Scientist: The target is bacterial thioredoxin, a small redox protein, with this sequence: MAHAQKVPFQELIKQSDVPILIDFWAPWCGPCRAMAPVLQQIADRYRGQLKVLKINVDDNPAIANHYRIQSIPTLMLFEQGKVVMQQAGAVPYEALAERLKPFLKAAA

The starting nanobody, numbered sequentially along its chain, is: DVQLQESGGGLVQAGGSLRLSCAASGSTSSIRVMGWWRQAPGKEREFVARIINGDDILLADSVKGRFTISIDSAENTLALQMNRLKPEDTAVYYCFAMDSRYYWGQGTQVTVSS

Here is the predicted structure of the unmutated complex.
């Protein structure tokens, strides 16, 4: 996962040519840690079609509040600055991949 | 299943102090984060402070140096010591806690008059 905090968060999600999957998480959260390998597998599989970023809610309370995060982990898919899918709770790779497919463009 | 109850709010003159408390009850053994948010009328709620595992503290810039957050482990009670209060600190103050879910109290009013 890339460290993408050099630009304001809202600019980052608006500027992307591909959808951005955001993982809202915290280090003390066991299910969040279990999602890390799933998200790495997603990032590798869809390189160039999707960006995967992580937002630590302990360090970014204002962002978590803005999107009204009620629990962690929560995944949100952004397309051109808008939330187009969200998933509360940990999820297996296959289930997540299926949920993402409608939003992904074929590789060129 | 966590219940949070705030107390200690009230009316105070600018420059004064208040101490808010938040008592947690229910299934509290899994809670890792506790903290405070506040909301003035007609505004979005604003982060104030949080504490992780009783010792990792973050304060909002607007209250840094004036507010102190702590947990009394003997009473399972979160506290917010608010010093040198300003009229812009006027808000309903909400206690929150997390295990993997956010839990919220009902809020306590703090009013700071000039």

Where does it sit?

Colleague: Across the target's Trp28, Asp58, Asp59, helical Pro61 and Asn65, and the Ile69 to Ile72 loop. All structures and effects here are computed predictions, not measurements. Each trial changes the binder and is compared with the reference, the best design so far.

Scientist: With Arg32Ser, Asp99Glu and Tyr102Phe, is predicted binding tighter or looser?

Colleague: Much looser, with no reliable pose. In the reference, CDR1's Arg32 packs against target Trp28 and hydrogen-bonds to its backbone, which serine may be too short to do. Blame can't be divided among the three replacements, though.

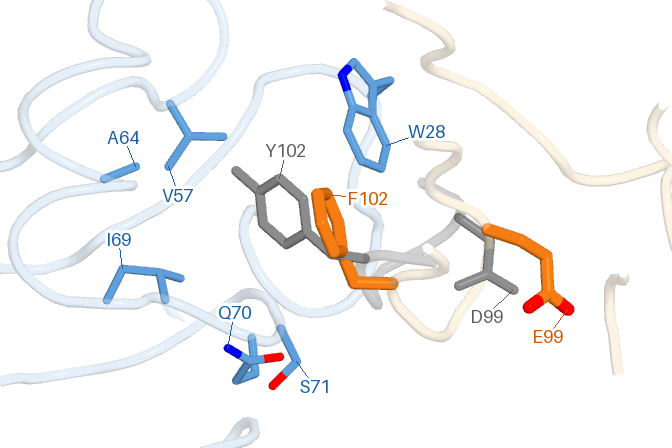
Tyr102Phe and Asp99Glu overlaid on the reference pose near target Trp28 and Gln70, with old side chains gray, new ones orange and target residues blue. Only one of the repeated predictions is pictured each time, with dashes for its possible hydrogen bonds; some don't hold up in repeat predictions, and the text doesn't count them.

Scientist: Is Tyr102Gln alone predicted to be beneficial, detrimental or neutral?

Colleague: Strongly detrimental. Tyr102, in CDR3, rests on target Ile69 and Gln70 and shares a backbone hydrogen bond with Gln70. With glutamine the docking becomes uncertain, suggesting the broad ring matters.

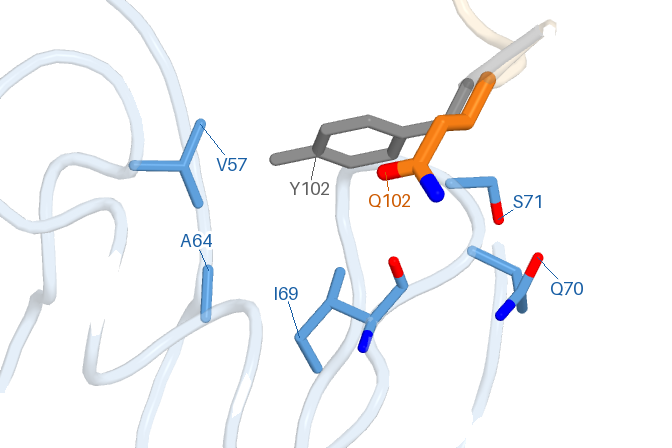
Tyr102Gln overlaid on the reference pose beside target Ile69 and Gln70.

Scientist: Might Leu58Tyr be expected to bind more poorly?

Colleague: Yes, far more poorly. Leu58, in CDR2, packs against target Pro61, while the variant has no dependable placement. A rigid ring may not fit there.

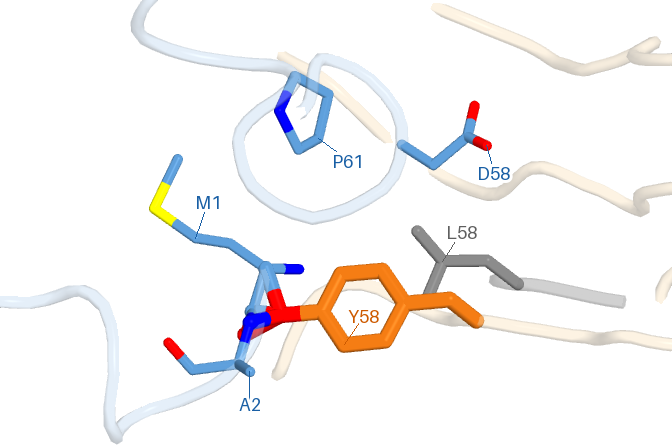
Leu58Tyr near target Asp58 and Pro61.

Scientist: Ser100Ile with Tyr102Phe: good idea or bad?

Colleague: Bad; predicted binding drops sharply, with no settled pose. CDR3's Ser100 pairs backbone to backbone with target Ile72. Isoleucine might crowd that pairing, or Tyr102's hydroxyl might be missed.

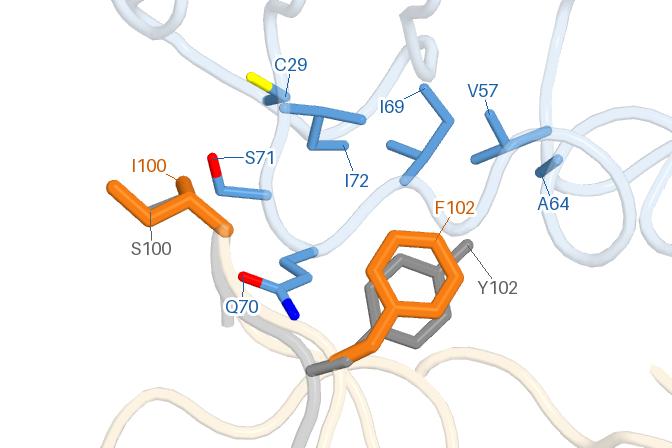
Ser100Ile and Tyr102Phe beside target Ile69, Gln70 and Ile72.

Scientist: Is Ser100Thr a stronger binder than the reference?

Colleague: Yes, it's predicted stronger and becomes the reference. The backbone bond to target Ile72 is there before and after, so the contacts don't explain the gain. Threonine keeps the hydroxyl, and its branching may favor an extended backbone.

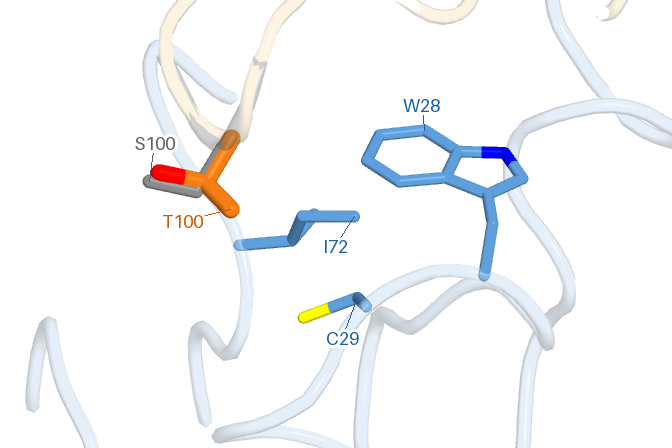
Ser100Thr near target Trp28, Cys29 and Ile72.

Scientist: Do Arg50Lys and Tyr102Asn tighten or loosen modelled binding?

Colleague: They loosen it greatly, leaving no trustworthy pose. CDR2's Arg50 hydrogen-bonds to the backbone of target Asp58 and forms a salt bridge with Asp59. Lysine may not manage both, but the ring at binder position 102 is gone too.

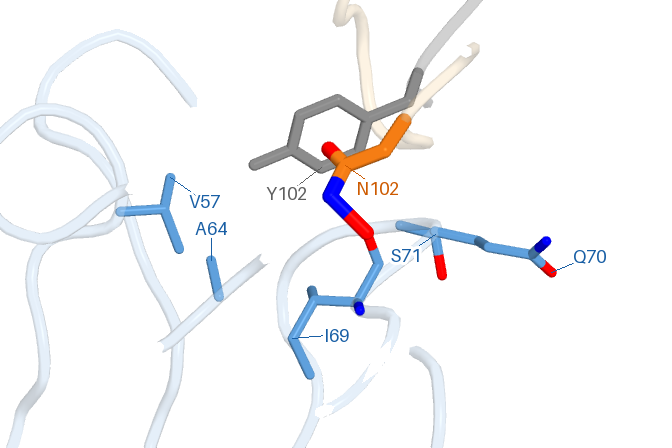
Tyr102Asn beside target Ile69 and Gln70.

Scientist: How would you label Leu58Trp with Arg101Asn?

Colleague: Very detrimental in the prediction, with the docking unresolved. CDR3's Arg101 only grazes target Gln70 and Ser71, so I suspect tryptophan's bulk against target Pro61, though neither replacement is isolated.

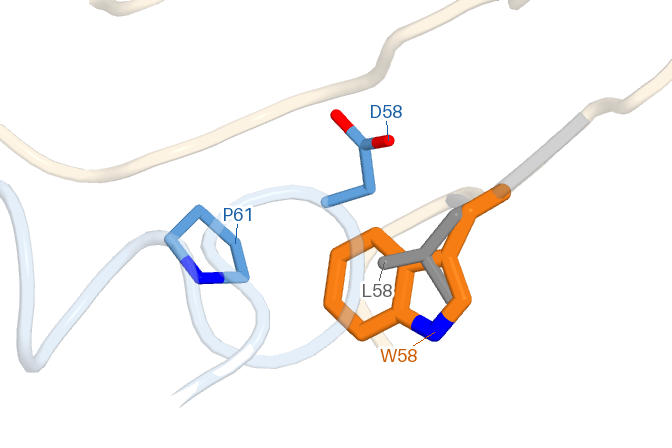
Leu58Trp overlaid on the reference pose near target Asp58 and Pro61.

Scientist: Should we expect poorer binding from Arg32Lys with Leu58Met?

Colleague: No, it's predicted to bind better, and both carry forward. Lys32 still packs on target Trp28, though without arginine's hydrogen bond, and Met58 keeps the contact with target Pro61. Flexible methionine may fit more comfortably, but no new contact accounts for the gain, and neither replacement can claim it alone.

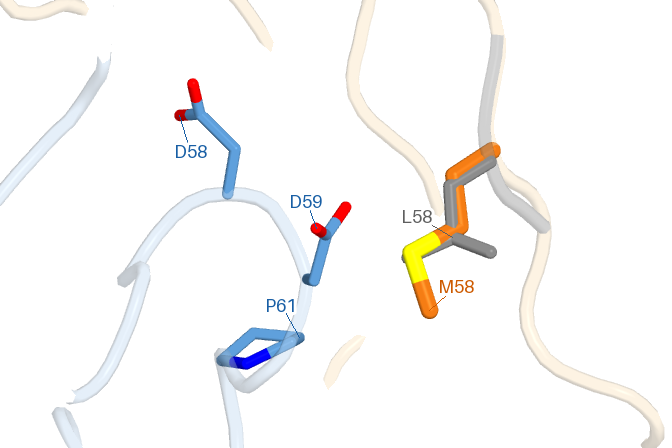
Leu58Met near target Asp58, Asp59 and Pro61.

Scientist: Are Met98Phe, Thr100Ile and Tyr102Phe a good idea?

Colleague: No, predicted binding falls steeply, and no clear pose emerges. CDR3's Met98 lies against target Trp28 and Ile72, and Thr100 now packs on Ile72 too. Bulkier side chains could crowd that spot, although Tyr102 also changes.

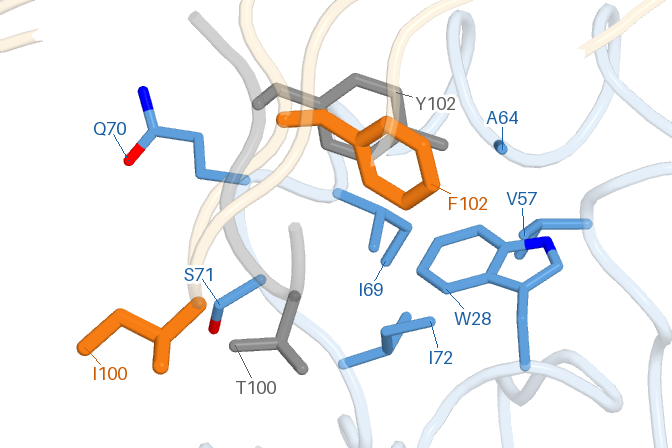
Thr100Ile and Tyr102Phe near target Trp28, Gln70 and Ile72.

Scientist: Is Tyr102Val predicted to be stronger?

Colleague: No, much weaker. Valine keeps the backbone bond and packing with target Gln70 but loses Ile69. Backbone pairing apparently isn't enough without a side chain that covers this loop.

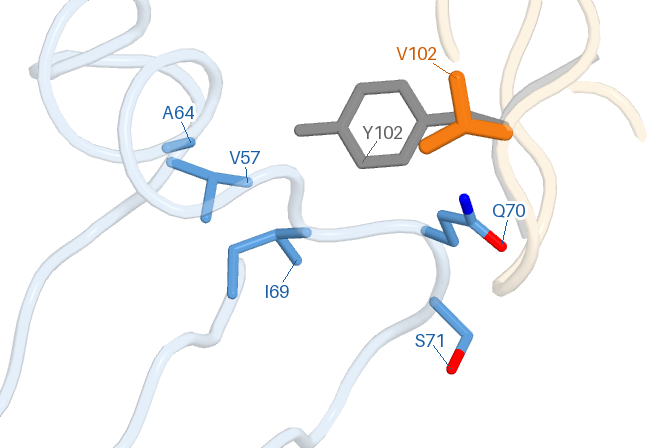
Tyr102Val beside target Ile69 and Gln70.

Scientist: Tighter or looser with Lys32Tyr, Arg50Lys and Arg101Thr?

Colleague: Far looser, by prediction, and without a credible pose. The replaced residues touch target Trp28, the two aspartates and Ser71, respectively. Arg50Lys again accompanies a loss, which hints that arginine's forked tip matters without establishing it.

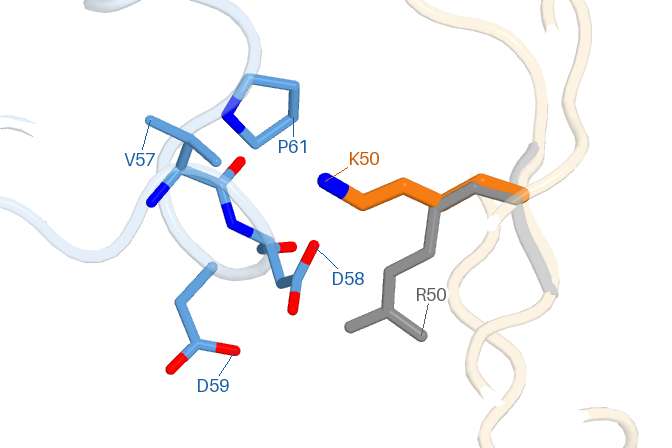
Arg50Lys overlaid on the reference pose near target Asp58 and Asp59.

Scientist: Which label fits Ser29Phe, Met98His and Arg101Gln?

Colleague: Beneficial, as predicted, making this the new reference. His98 keeps the packing on target Trp28, gives up Ile72 and gains a hydrogen bond to target Asp58. Thr100 shifts its packing from target Ile72 to Pro31. Gln101 only brushes the target, and binder position 29, in CDR1, makes no steady contact either way. The new hydrogen bond is a plausible cause, but it isn't isolated.

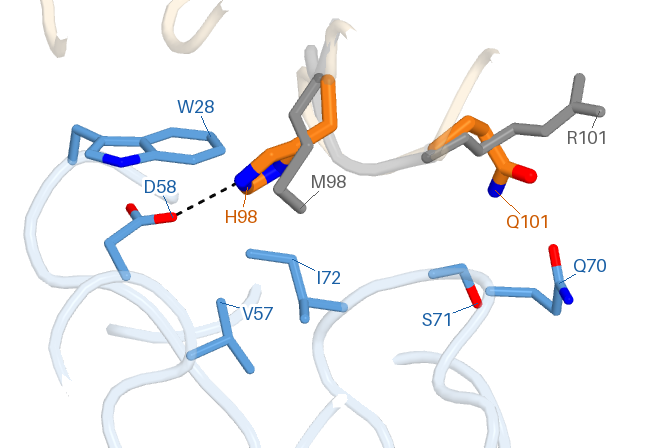
Met98His and Arg101Gln near target Trp28, Asp58 and Ser71.

Scientist: Might Lys32Trp, Val33His and Tyr102Lys bind more poorly?

Colleague: Yes, much poorer binding is expected, with no firm placement. Lys32 and Val33 both lean on target Trp28, where two rings may not fit, and Lys102 has no flat face for target Ile69.

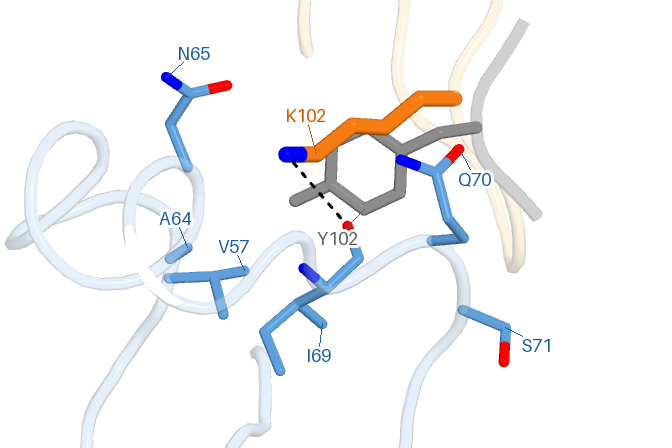
Tyr102Lys near target Asn65, Ile69 and Gln70.

Scientist: Good or bad idea: Lys32Pro, His98Tyr and Asp99Glu?

Colleague: Bad; modelled binding drops a long way, and the pose is uncertain. All three positions border target Trp28, CDR3's Asp99 only faintly. Proline could bend CDR1, and tyrosine may overshoot histidine's bond to target Asp58.

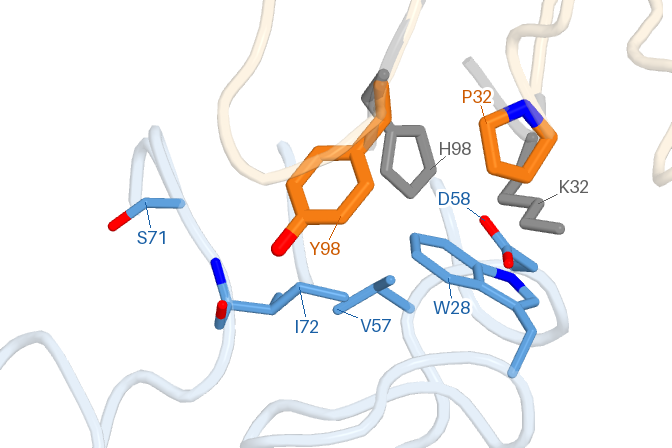
His98Tyr and Lys32Pro overlaid on the reference pose near target Trp28 and Asp58.

Scientist: Do Asp99Tyr and Tyr102Lys make a stronger binder?

Colleague: No, a far weaker one is predicted, with no convincing pose. Asp99 hardly meets target Trp28 and Ile72, though it could help shape CDR3. Losing Tyr102's packing might be enough by itself.

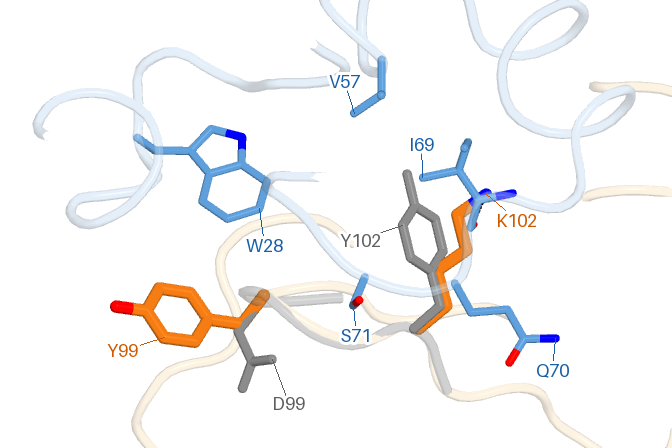
Asp99Tyr and Tyr102Lys near target Trp28, Ile69 and Gln70.

Scientist: Is binding tighter or looser with Ile52Pro, Asp99Pro and Thr100Val?

Colleague: Much looser in the prediction, with no reliable docking. CDR2's Ile52 packs on target Asp58, and Thr100 pairs with target Ile72's backbone. Prolines could distort both loops, so this says little about valine.

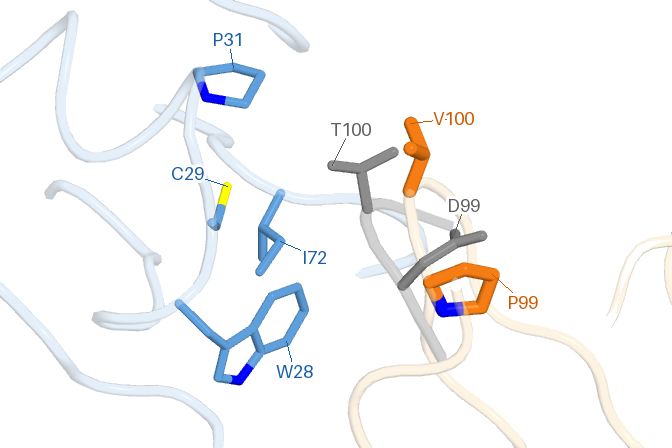
Thr100Val and Asp99Pro overlaid on the reference pose near target Trp28, Pro31 and Ile72.

Scientist: Beneficial, detrimental or neutral for Ile52Trp, His98Leu and Tyr102Leu?

Colleague: Predicted to be severely detrimental, with the pose in doubt. Leucine can't make His98's side-chain bond to target Asp58 and offers target Ile69 no ring, while tryptophan may crowd that same aspartate. Any of these could contribute.

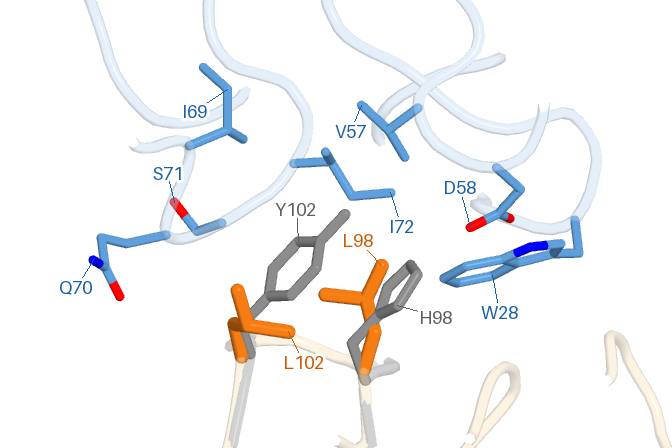
His98Leu and Tyr102Leu overlaid on the reference pose near target Trp28, Asp58 and Ile69.

Scientist: Would you expect Lys32Tyr, Arg50Phe and Tyr102Trp to bind more poorly?

Colleague: Yes, far more poorly, with no dependable pose. Phenylalanine can't form Arg50's salt bridge with target Asp59, and the packing on target Trp28 and Ile69 may change too, so tryptophan's own effect is unknown.

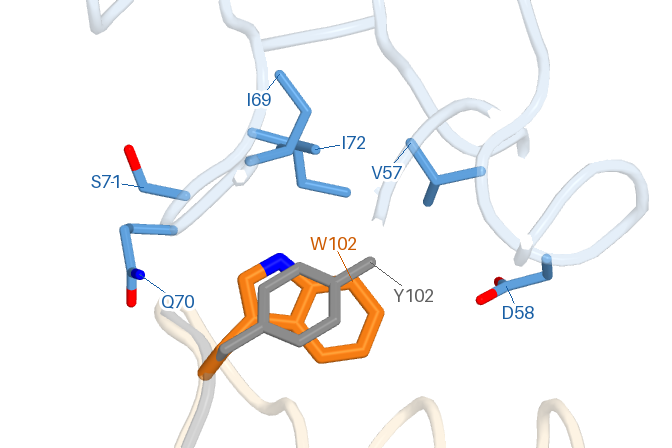
Tyr102Trp overlaid on the reference pose beside target Ile69 and Gln70.

Scientist: Which design is best overall?

Colleague: The one carrying Ser29Phe, Arg32Lys, Leu58Met, Met98His, Ser100Thr and Arg101Gln. It has a confidently modelled interface and is predicted to bind far better than the start: DVQLQESGGGLVQAGGSLRLSCAASGSTFSIKVMGWWRQAPGKEREFVARIINGDDIMLADSVKGRFTISIDSAENTLALQMNRLKPEDTAVYYCFAHDTQYYWGQGTQVTVSS

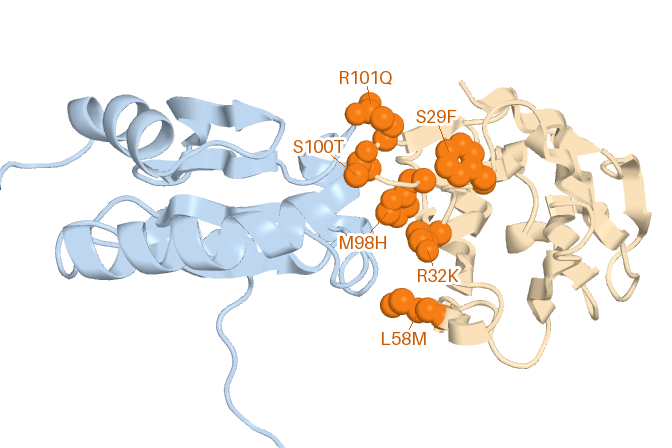
The whole final complex, target pale blue and binder pale orange, with side chains that differ from the start as orange spheres.

Scientist: So what does this target want from a binder?

Colleague: The predictions favor CDR3 backbone pairing with target Gln70 and Ile72, with a small, branched threonine at binder position 100 and tyrosine at 102 covering target Ile69. Around the target's aspartates they favor hydrogen-bond donors, the binder's Arg50 and His98, with Ile52 packing alongside. Target Trp28 takes packing from the binder's Lys32, Val33 and His98. Target Pro61 suits a nonaromatic, hydrophobic residue such as Met58, beside the framework's Trp37 and Phe47, while framework Arg45 hydrogen-bonds to target Asn65; those framework residues remain untested.

Above all, the predictions argue against swapping binder Tyr102 for a smaller side chain or putting a large ring at binder position 58. Replacing Arg50, adding prolines and placing large aromatics at binder position 32 also look unfavorable, though that evidence comes only from combined replacements.